Side-chain preferences of a nanobody against a HigA family antitoxin

The surface that the nanobody covers is formed mainly by helices, with a few loop residues, and mixes aliphatic and aromatic side chains with acidic ones. It belongs to an addiction module antidote protein of the HigA family, the antitoxin of a bacterial toxin-antitoxin pair. All structures and binding effects described here are computed rather than measured, and they may be mistaken.

The target sequence is: MKQATRKPTTVGDILLYEYLEPLELKINELAEILHVHRNTVSALVNNNRKLTMDMAYRLAKAFDTSVDFWINLQTAVDLWEVENDMRVQEELSRINTAEKFISQRNLNKKAA

The starting nanobody sequence is: QVQLQESGGGLVQPGGSLRLSCAASGFDIIYHYMSWVRQAPGEGREWVSTISPSENTTYYADSVKGRFTIARDNVKNTLYLLMDSLKSDDTAVYYCARTLFGYRLILYWGQGTQVTVSS

Predicted complex (target, then binder):
Amino acid sequence: MKQATRKPTTVGDILLYEYLEPLELKINELAEILHVHRNTVSALVNNNRKLTMDMAYRLAKAFDTSVDFWINLQTAVDLWEVENDMRVQEELSRINTAEKFISQRNLNKKAA
Amino acid sequence: QVQLQESGGGLVQPGGSLRLSCAASGFDIIYHYMSWVRQAPGEGREWVSTISPSENTTYYADSVKGRFTIARDNVKNTLYLLMDSLKSDDTAVYYCARTLFGYRLILYWGQGTQVTVSS
Repeated sequence: MKQATRKPTTVGDILLYEYLEPLELKINELAEILHVHRNTVSALVNNNRKLTMDMAYRLAKAFDTSVDFWINLQTAVDLWEVENDMRVQEELSRINTAEKFISQRNLNKKAA
Repeated sequence: QVQLQESGGGLVQPGGSLRLSCAASGFDIIYHYMSWVRQAPGEGREWVSTISPSENTTYYADSVKGRFTIARDNVKNTLYLLMDSLKSDDTAVYYCARTLFGYRLILYWGQGTQVTVSS
């Protein structure tokens, strides 16, 4: 999947602005529906915690969506973050293909 | 402000085709269930079709299965209803709706577009 140049909308922002606010549903009420502590919902809404698989299943149940809807939102953010983290990108650039490694290993065996 | 604007209705002969459009503003349609609902003169509203937040999951009323296709363009923020093999029973005002819990709760809907199927 090709990443956008802008950070995708987070799960927390979607939950707050596209679900909670239009439904007039409070954080503590959603926590009650999901059978989790309000701090769990608050942390997700405020972007202080990433979506977990457990929460994805709970949100899918509560809002009658697919689980994939929630997982795909978080995945888009996670991919964007990796693509836009210069330290991670520099480290990844130093990884050679396994083919290159195997070829060099075989040449070293012959020379030895 | 949430707005839904339907277009593309008109007069067609039985067996004809139409494409309805619904331009959405104030929200991104990709994040919500979007539905088409129709209302014939003197009748209640009838659910026609729904697309889930995932583009690969679509639902249709039995009366339109195989003839209608719901689709969306997330870049243009526009919902479509492709109607083929139209029958006189399809005559109605067609409404685009943002729904929740599938199609069971209508949060917003537009002013509608008239489709008339007549020989």

Residues are numbered sequentially along each chain, not by an antibody scheme. In the starting model, the binder's CDR1 loop places Tyr31 against target Thr9, Ile14 and Leu73, His32 against target Glu18, and Tyr33 against target Asp64 and Thr65. Pro53 in CDR2 rests on target Phe69. In CDR3, Leu100 and Phe101 make nonpolar contacts, while Arg98 and Arg104 form salt bridges. Each mutant is made from, and compared with, the best design so far, initially this one.

Swapping binder Leu107 to Phe is expected to give a weaker binder. The leucine, in CDR3, only grazes target Leu23. The mutant cannot be placed reliably on the target, and so slight an original contact does not explain the loss.

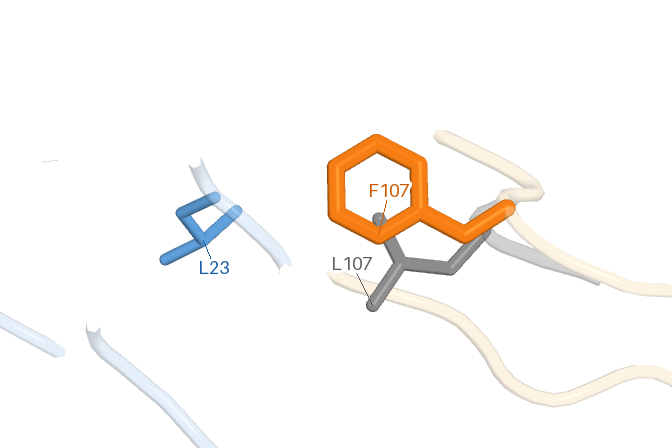
Leu107 to Phe is overlaid on the earlier pose near target Leu23, with the old side chain gray, the new one orange and target residues blue. Only one of the repeated predictions is pictured each time, with dashes for its possible hydrogen bonds; a bond that most other predictions lack is treated as absent in the text.

With binder Tyr31 changed to Met, the mutant is expected to be a weaker binder. Tyrosine lies against target Thr9, Ile14 and Leu73, and its backbone forms a hydrogen bond to target Tyr19. The mutant's pose is uncertain, but a thin, flexible chain plausibly covers this patch less well than a broad ring.

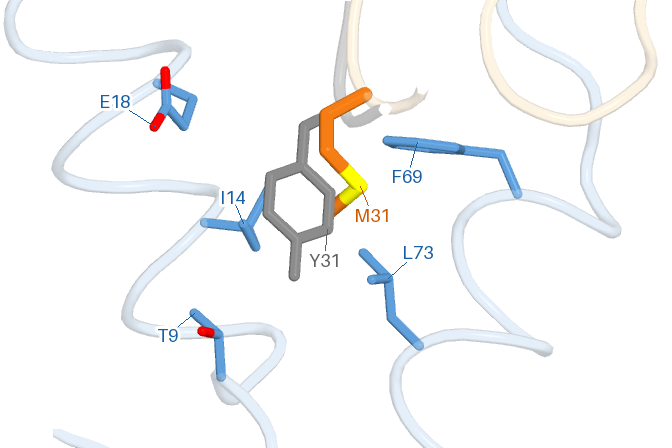
Tyr31 to Met is shown with target Thr9, Ile14 and Leu73.

The paired CDR3 swaps Phe101 to Asp and Arg104 to Glu are expected to make a far weaker binder. Phe101 ordinarily packs against target Phe63, and Arg104 pairs with target Asp64. No dependable complex emerges, probably because the swaps remove a nonpolar contact and bring negative charges toward an acidic residue.

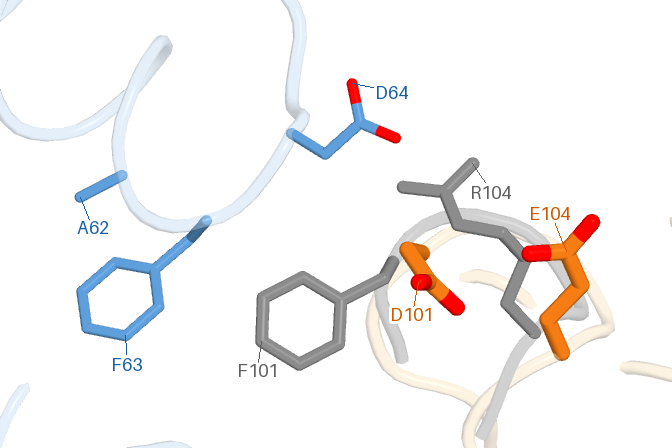
Phe101 to Asp and Arg104 to Glu appear beside target Ala62, Phe63 and Asp64.

Changing binder Arg98 to Lys and Phe101 to Leu is expected to yield a weaker binder. Arginine engages both the carboxylate and the backbone of target Glu18, while phenylalanine meets target Phe63. The swaps preserve charge and hydrophobicity, which suggests that shape also matters, but the new contacts are unresolved and either swap could be responsible.

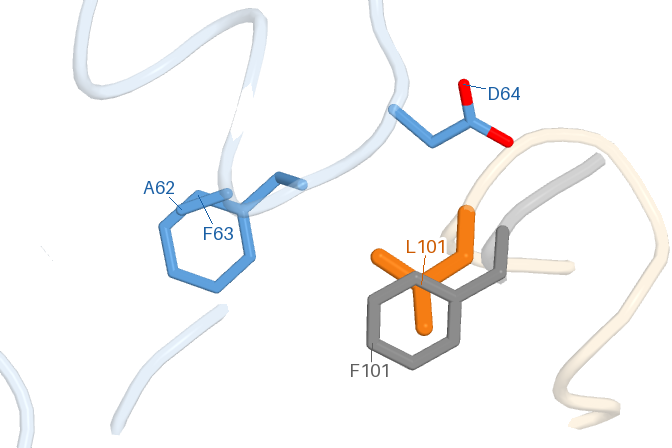
Phe101 to Leu is drawn with target Ala62, Phe63 and Asp64.

A mutant carrying Tyr31 to Arg and Phe101 to Leu is expected to be a far weaker binder. It has no settled pose, and it lacks the rings that meet target Ile14 and Leu73 from CDR1 and target Phe63 from CDR3. Arginine probably adds the cost of putting a charge on a largely nonpolar patch.

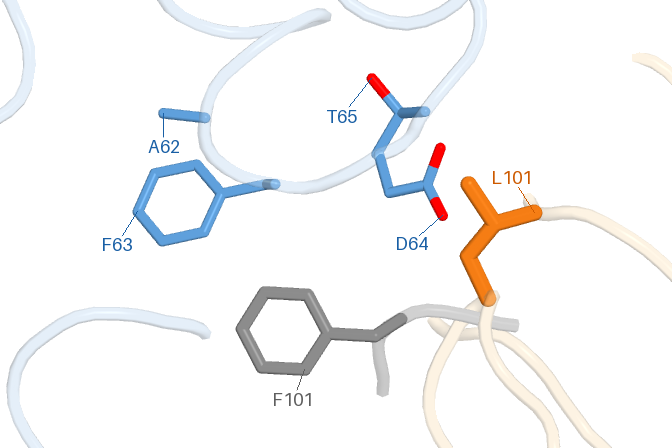
Phe101 to Leu is overlaid on the earlier pose near target Phe63, Asp64 and Thr65.

When the swaps are Phe27 to Asp and Arg104 to Gln, a weaker binder is expected. Binder Phe27, in CDR1, lies just within reach of target Glu18, where an aspartate might be repelled. Neutral glutamine cannot keep the salt bridge to target Asp64. Both explanations remain tentative without a reliable model of the complex.

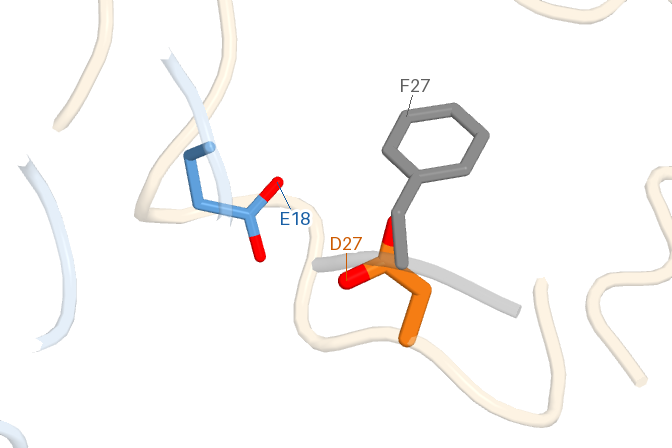
Phe27 to Asp is shown next to target Glu18.

The single swap Arg98 to Ile is expected to produce a far weaker binder. Isoleucine can supply neither the salt bridge to target Glu18 nor the hydrogen bond to its backbone, and the mutant finds no convincing placement. This points to a need for a positive partner for Glu18 at the base of CDR3.

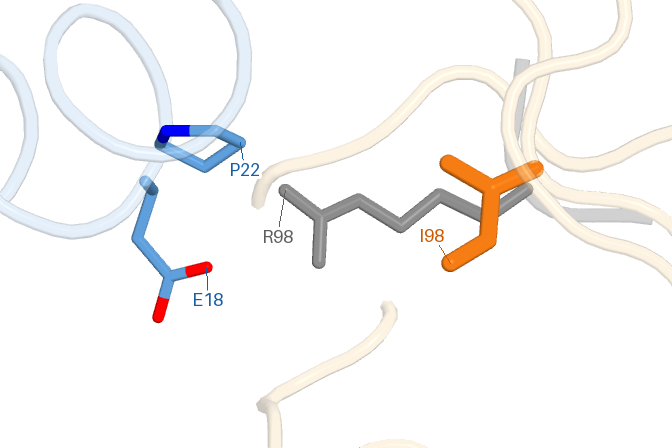
Arg98 to Ile is overlaid on the earlier pose beside target Glu18 and Pro22.

Combining Ile30 to Val with Leu107 to Trp is expected to give a weaker binder. Both binder residues are peripheral, with Ile30 brushing target Phe69 and Leu107 brushing target Leu23. The mutant's pose is unclear, and these marginal contacts leave the loss unexplained.

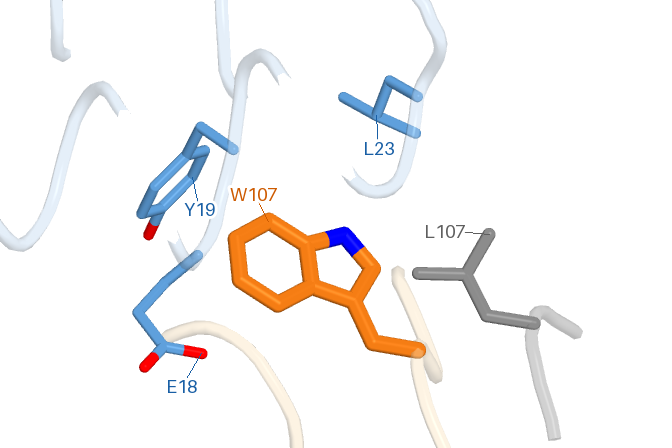
Leu107 to Trp appears with target Glu18, Tyr19 and Leu23.

Swapping His32 to Val in CDR1 is expected to make a stronger binder. Histidine both packs against target Glu18 and forms a hydrogen bond with it, whereas valine keeps only the packing. An interfacial hydrogen bond must repay the cost of shedding water, so this one may be worth less than the fit of a compact side chain. Val32 is carried forward in the best design so far.

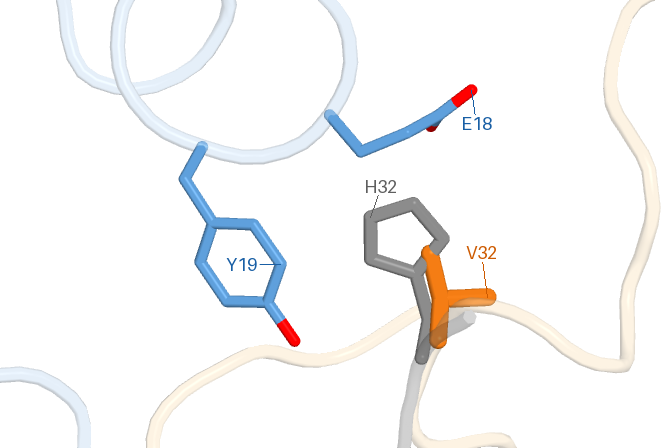
His32 to Val is shown beside target Glu18 and Tyr19.

On this background, Phe101 to His with Arg104 to Met is expected to be a far weaker binder. Binder Phe101 now touches target Leu23 as well as Phe63, and the more polar histidine probably suits them poorly. Methionine has no charge to offer target Asp64, and no trustworthy pose is found.

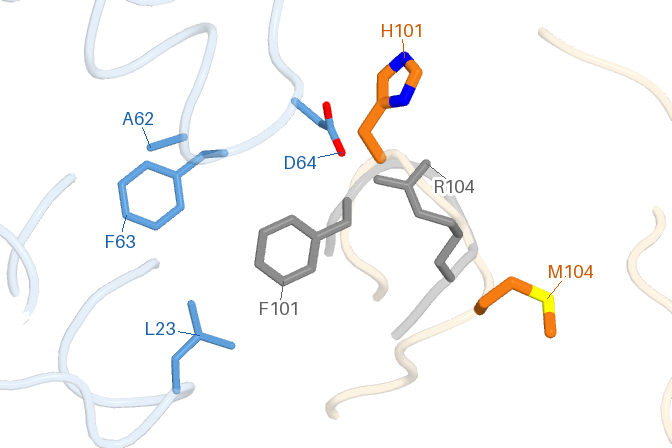
Phe101 to His and Arg104 to Met are drawn with target Leu23, Phe63 and Asp64.

Tyr31 to Met, now in the presence of Val32, is again expected to give a weaker binder. This time the new contacts can be read: methionine still reaches target Ile14 and Leu73 but loses Thr9. That supports the inference that the ring's breadth matters as well as its nonpolar character.

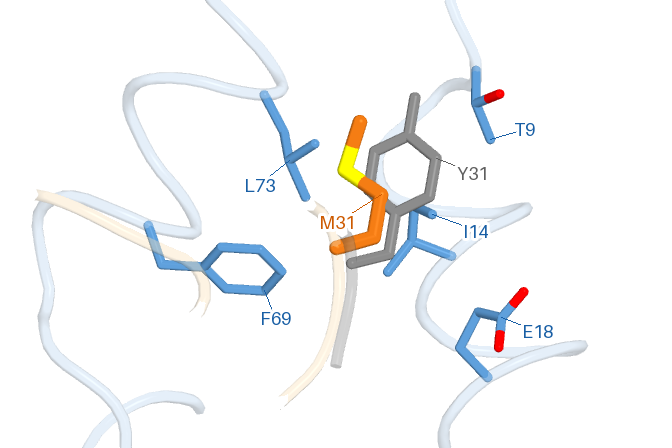
Tyr31 to Met appears among target Thr9, Ile14, Phe69 and Leu73.

With Tyr31 to Ser and Leu107 to His, a far weaker binder is expected. Serine is probably too short to span target Thr9, Ile14 and Leu73, and histidine puts a polar ring where binder Leu107 now rests on target Pro22. The mutant cannot be positioned with confidence, and the two effects are not separated.

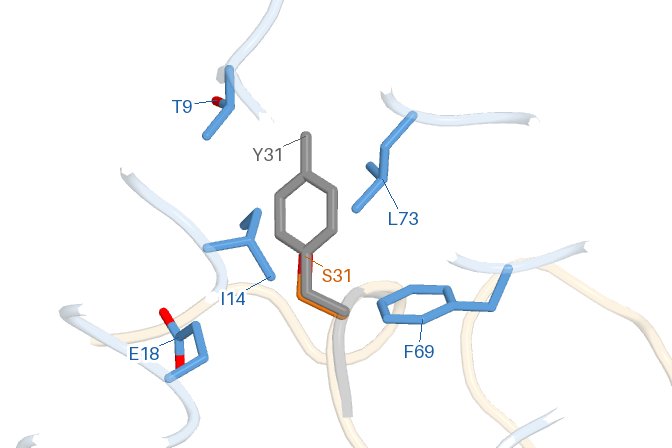
Tyr31 to Ser is overlaid on the earlier pose near target Thr9, Ile14 and Leu73.

The mutant with Tyr31 to Val and Arg98 to His is expected to be a far weaker binder. Valine lacks the reach of tyrosine toward target Ile14 and Leu73, while histidine is short and mostly uncharged at neutral pH, making it a poor salt-bridge partner for target Glu18. Both may contribute, although the new geometry is undetermined.

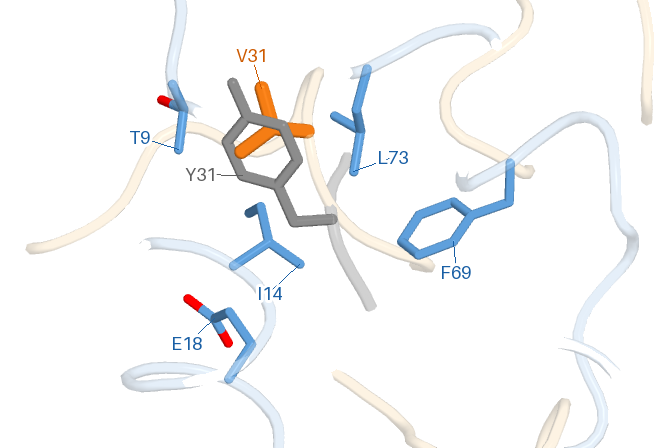
Tyr31 to Val is shown with target Thr9, Ile14, Glu18 and Leu73.

Together, Tyr33 to Phe and Arg98 to Lys are expected to make a stronger binder. Without its hydroxyl, binder residue 33 gives up a hydrogen bond to the backbone of target Asp64 and lies against target Thr65. Lysine keeps the salt bridge to target Glu18, and binder Tyr31 regains the backbone hydrogen bond to target Tyr19 seen in the starting model.

Neither swap can be credited alone, and both are carried forward. Because lysine is tolerated here, the earlier loss with Lys98 and Leu101 may owe more to the leucine, though the backgrounds differ.

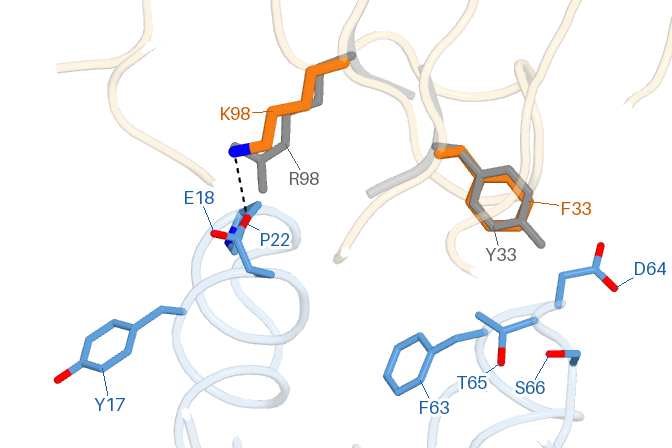
Tyr33 to Phe and Arg98 to Lys appear with target Glu18, Asp64 and Thr65.

Changing Phe101 to Met and Arg104 to Tyr is expected to yield a far weaker binder. The swaps remove the ring that meets target Leu23 and Phe63 and the charge that pairs with target Asp64. No clear binding mode remains, suggesting that side chains of comparable bulk are not enough at this part of CDR3.

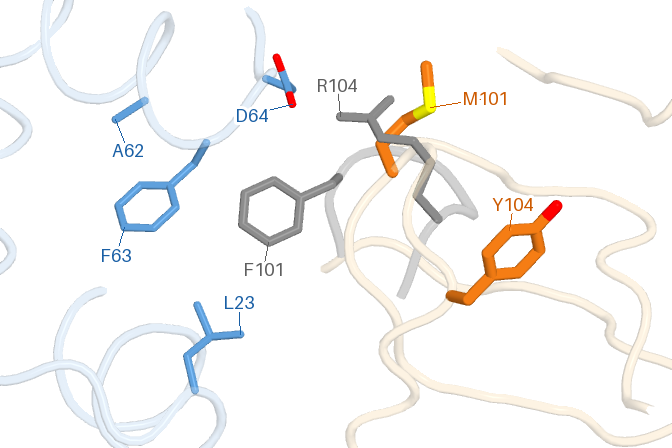
Phe101 to Met and Arg104 to Tyr are shown near target Leu23, Phe63 and Asp64.

With Ser54 to Gly and Leu100 to Ala, the mutant is expected to be a stronger binder. Binder Ser54, in CDR2, has no lasting contact, whereas glycine lightly touches target Phe69. Alanine gives up the leucine's packing against target Tyr19 and Leu23, retaining only a glancing contact with the latter.

Elsewhere, binder Phe33 gains packing against target Asp64 and binder Pro53 against target Thr65, while binder Leu107 loses its packing against target Pro22. Smaller residues may let the loops settle differently, although the share of each swap is unknown. Both pass into the best design so far.

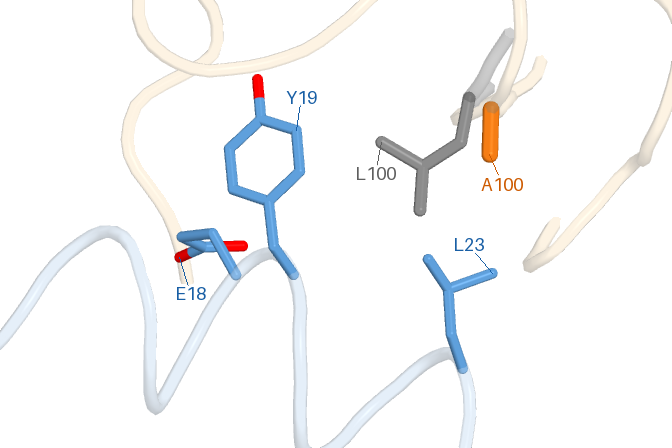
Leu100 to Ala is drawn with target Glu18, Tyr19 and Leu23.

The swaps Val32 to Tyr and Pro53 to Tyr are expected to give a far weaker binder. Binder Val32 sits against target Glu18, and Pro53 against target Thr65 and Phe69. The mutant has no well-defined pose. Large rings may crowd these close contacts, and losing proline may also loosen CDR2.

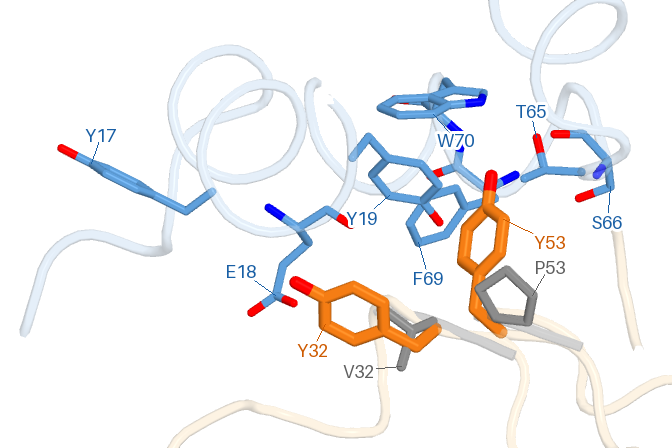
Val32 to Tyr and Pro53 to Tyr are overlaid on the earlier pose near target Glu18, Thr65 and Phe69.

Pairing Phe101 to Ile with Leu107 to Phe is expected to produce a far weaker binder. Isoleucine still meets target Leu23 and Phe63, and the new phenylalanine packs against target Pro22 and Leu23, which leucine only skims. However, target Asp64 loses both its salt bridge with binder Arg104 and its packing with binder Phe33. Added contact at the edge thus seems to come at the expense of more valuable interactions elsewhere.

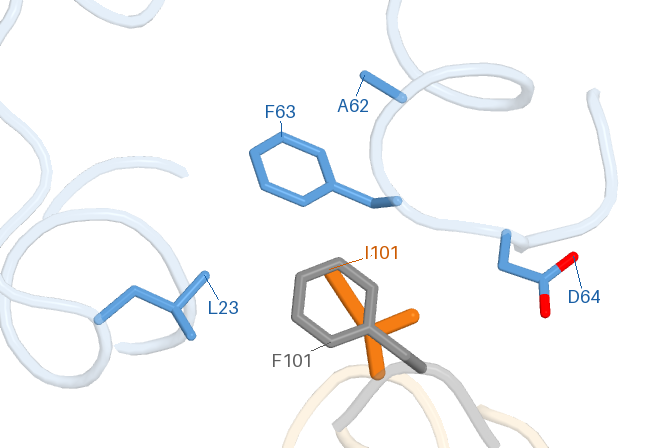
Phe101 to Ile appears beside target Leu23, Phe63 and Asp64.

Swapping Glu55 to Asn in CDR2 is expected to leave binding essentially unchanged. The glutamate makes only faint contact with target Asp68 and Asn72, and the asparagine with target Ser66. Removing a negative charge near Asp68 brings no evident benefit, perhaps because the position is peripheral, and Glu55 is retained.

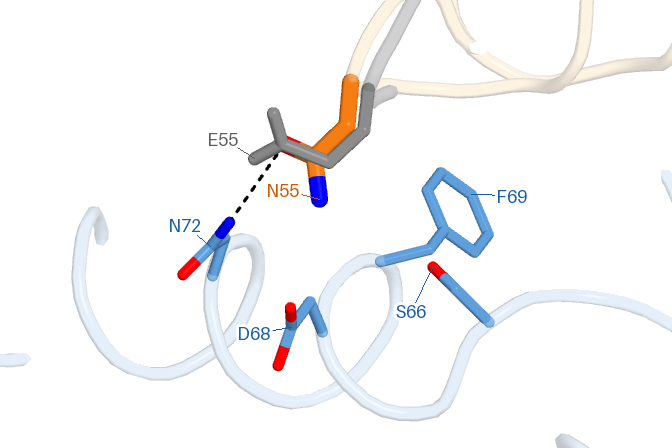
Glu55 to Asn is shown with target Ser66, Asp68, Phe69 and Asn72.

The best design overall carries His32 to Val, Tyr33 to Phe, Ser54 to Gly, Arg98 to Lys and Leu100 to Ala. It is expected to be a far stronger binder than the starting design, and its interface is modelled with moderate confidence.

Its sequence is: QVQLQESGGGLVQPGGSLRLSCAASGFDIIYVFMSWVRQAPGEGREWVSTISPGENTTYYADSVKGRFTIARDNVKNTLYLLMDSLKSDDTAVYYCAKTAFGYRLILYWGQGTQVTVSS

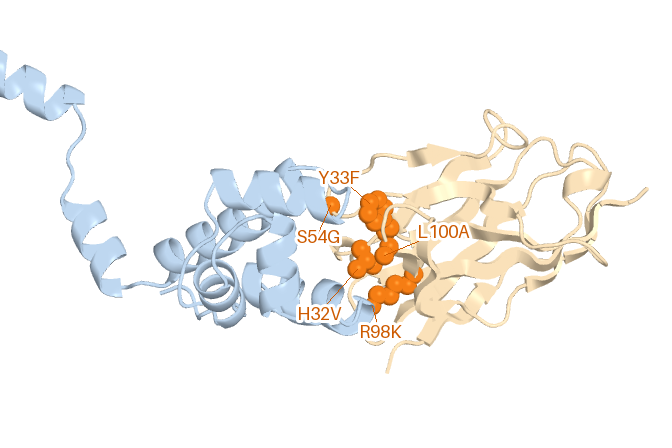
The whole final complex is shown with the target pale blue, the binder pale orange and the side chains that differ from the start as orange spheres.

Against this target, the predictions favor aromatic anchors supported by positive charges. Binder Tyr31 covers target Ile14, Phe69 and Leu73 and bonds through its backbone to target Tyr19, while binder Phe101 covers target Leu23 and Phe63. Target Glu18 is best matched by lysine or arginine at binder position 98, and target Asp64 by binder Arg104, although that arginine is only ever changed alongside another residue.

Around these anchors, the predictions favor a compact Val32 against target Glu18, Phe33 against target Asp64 and Thr65, Pro53 against target Thr65 and Phe69, and small residues at binder positions 54 and 100 taken together. They disfavor replacing either anchor ring, removing or reversing the positive charges, placing bulky rings at positions 32 and 53 together, and enlarging Leu107 to an aromatic residue.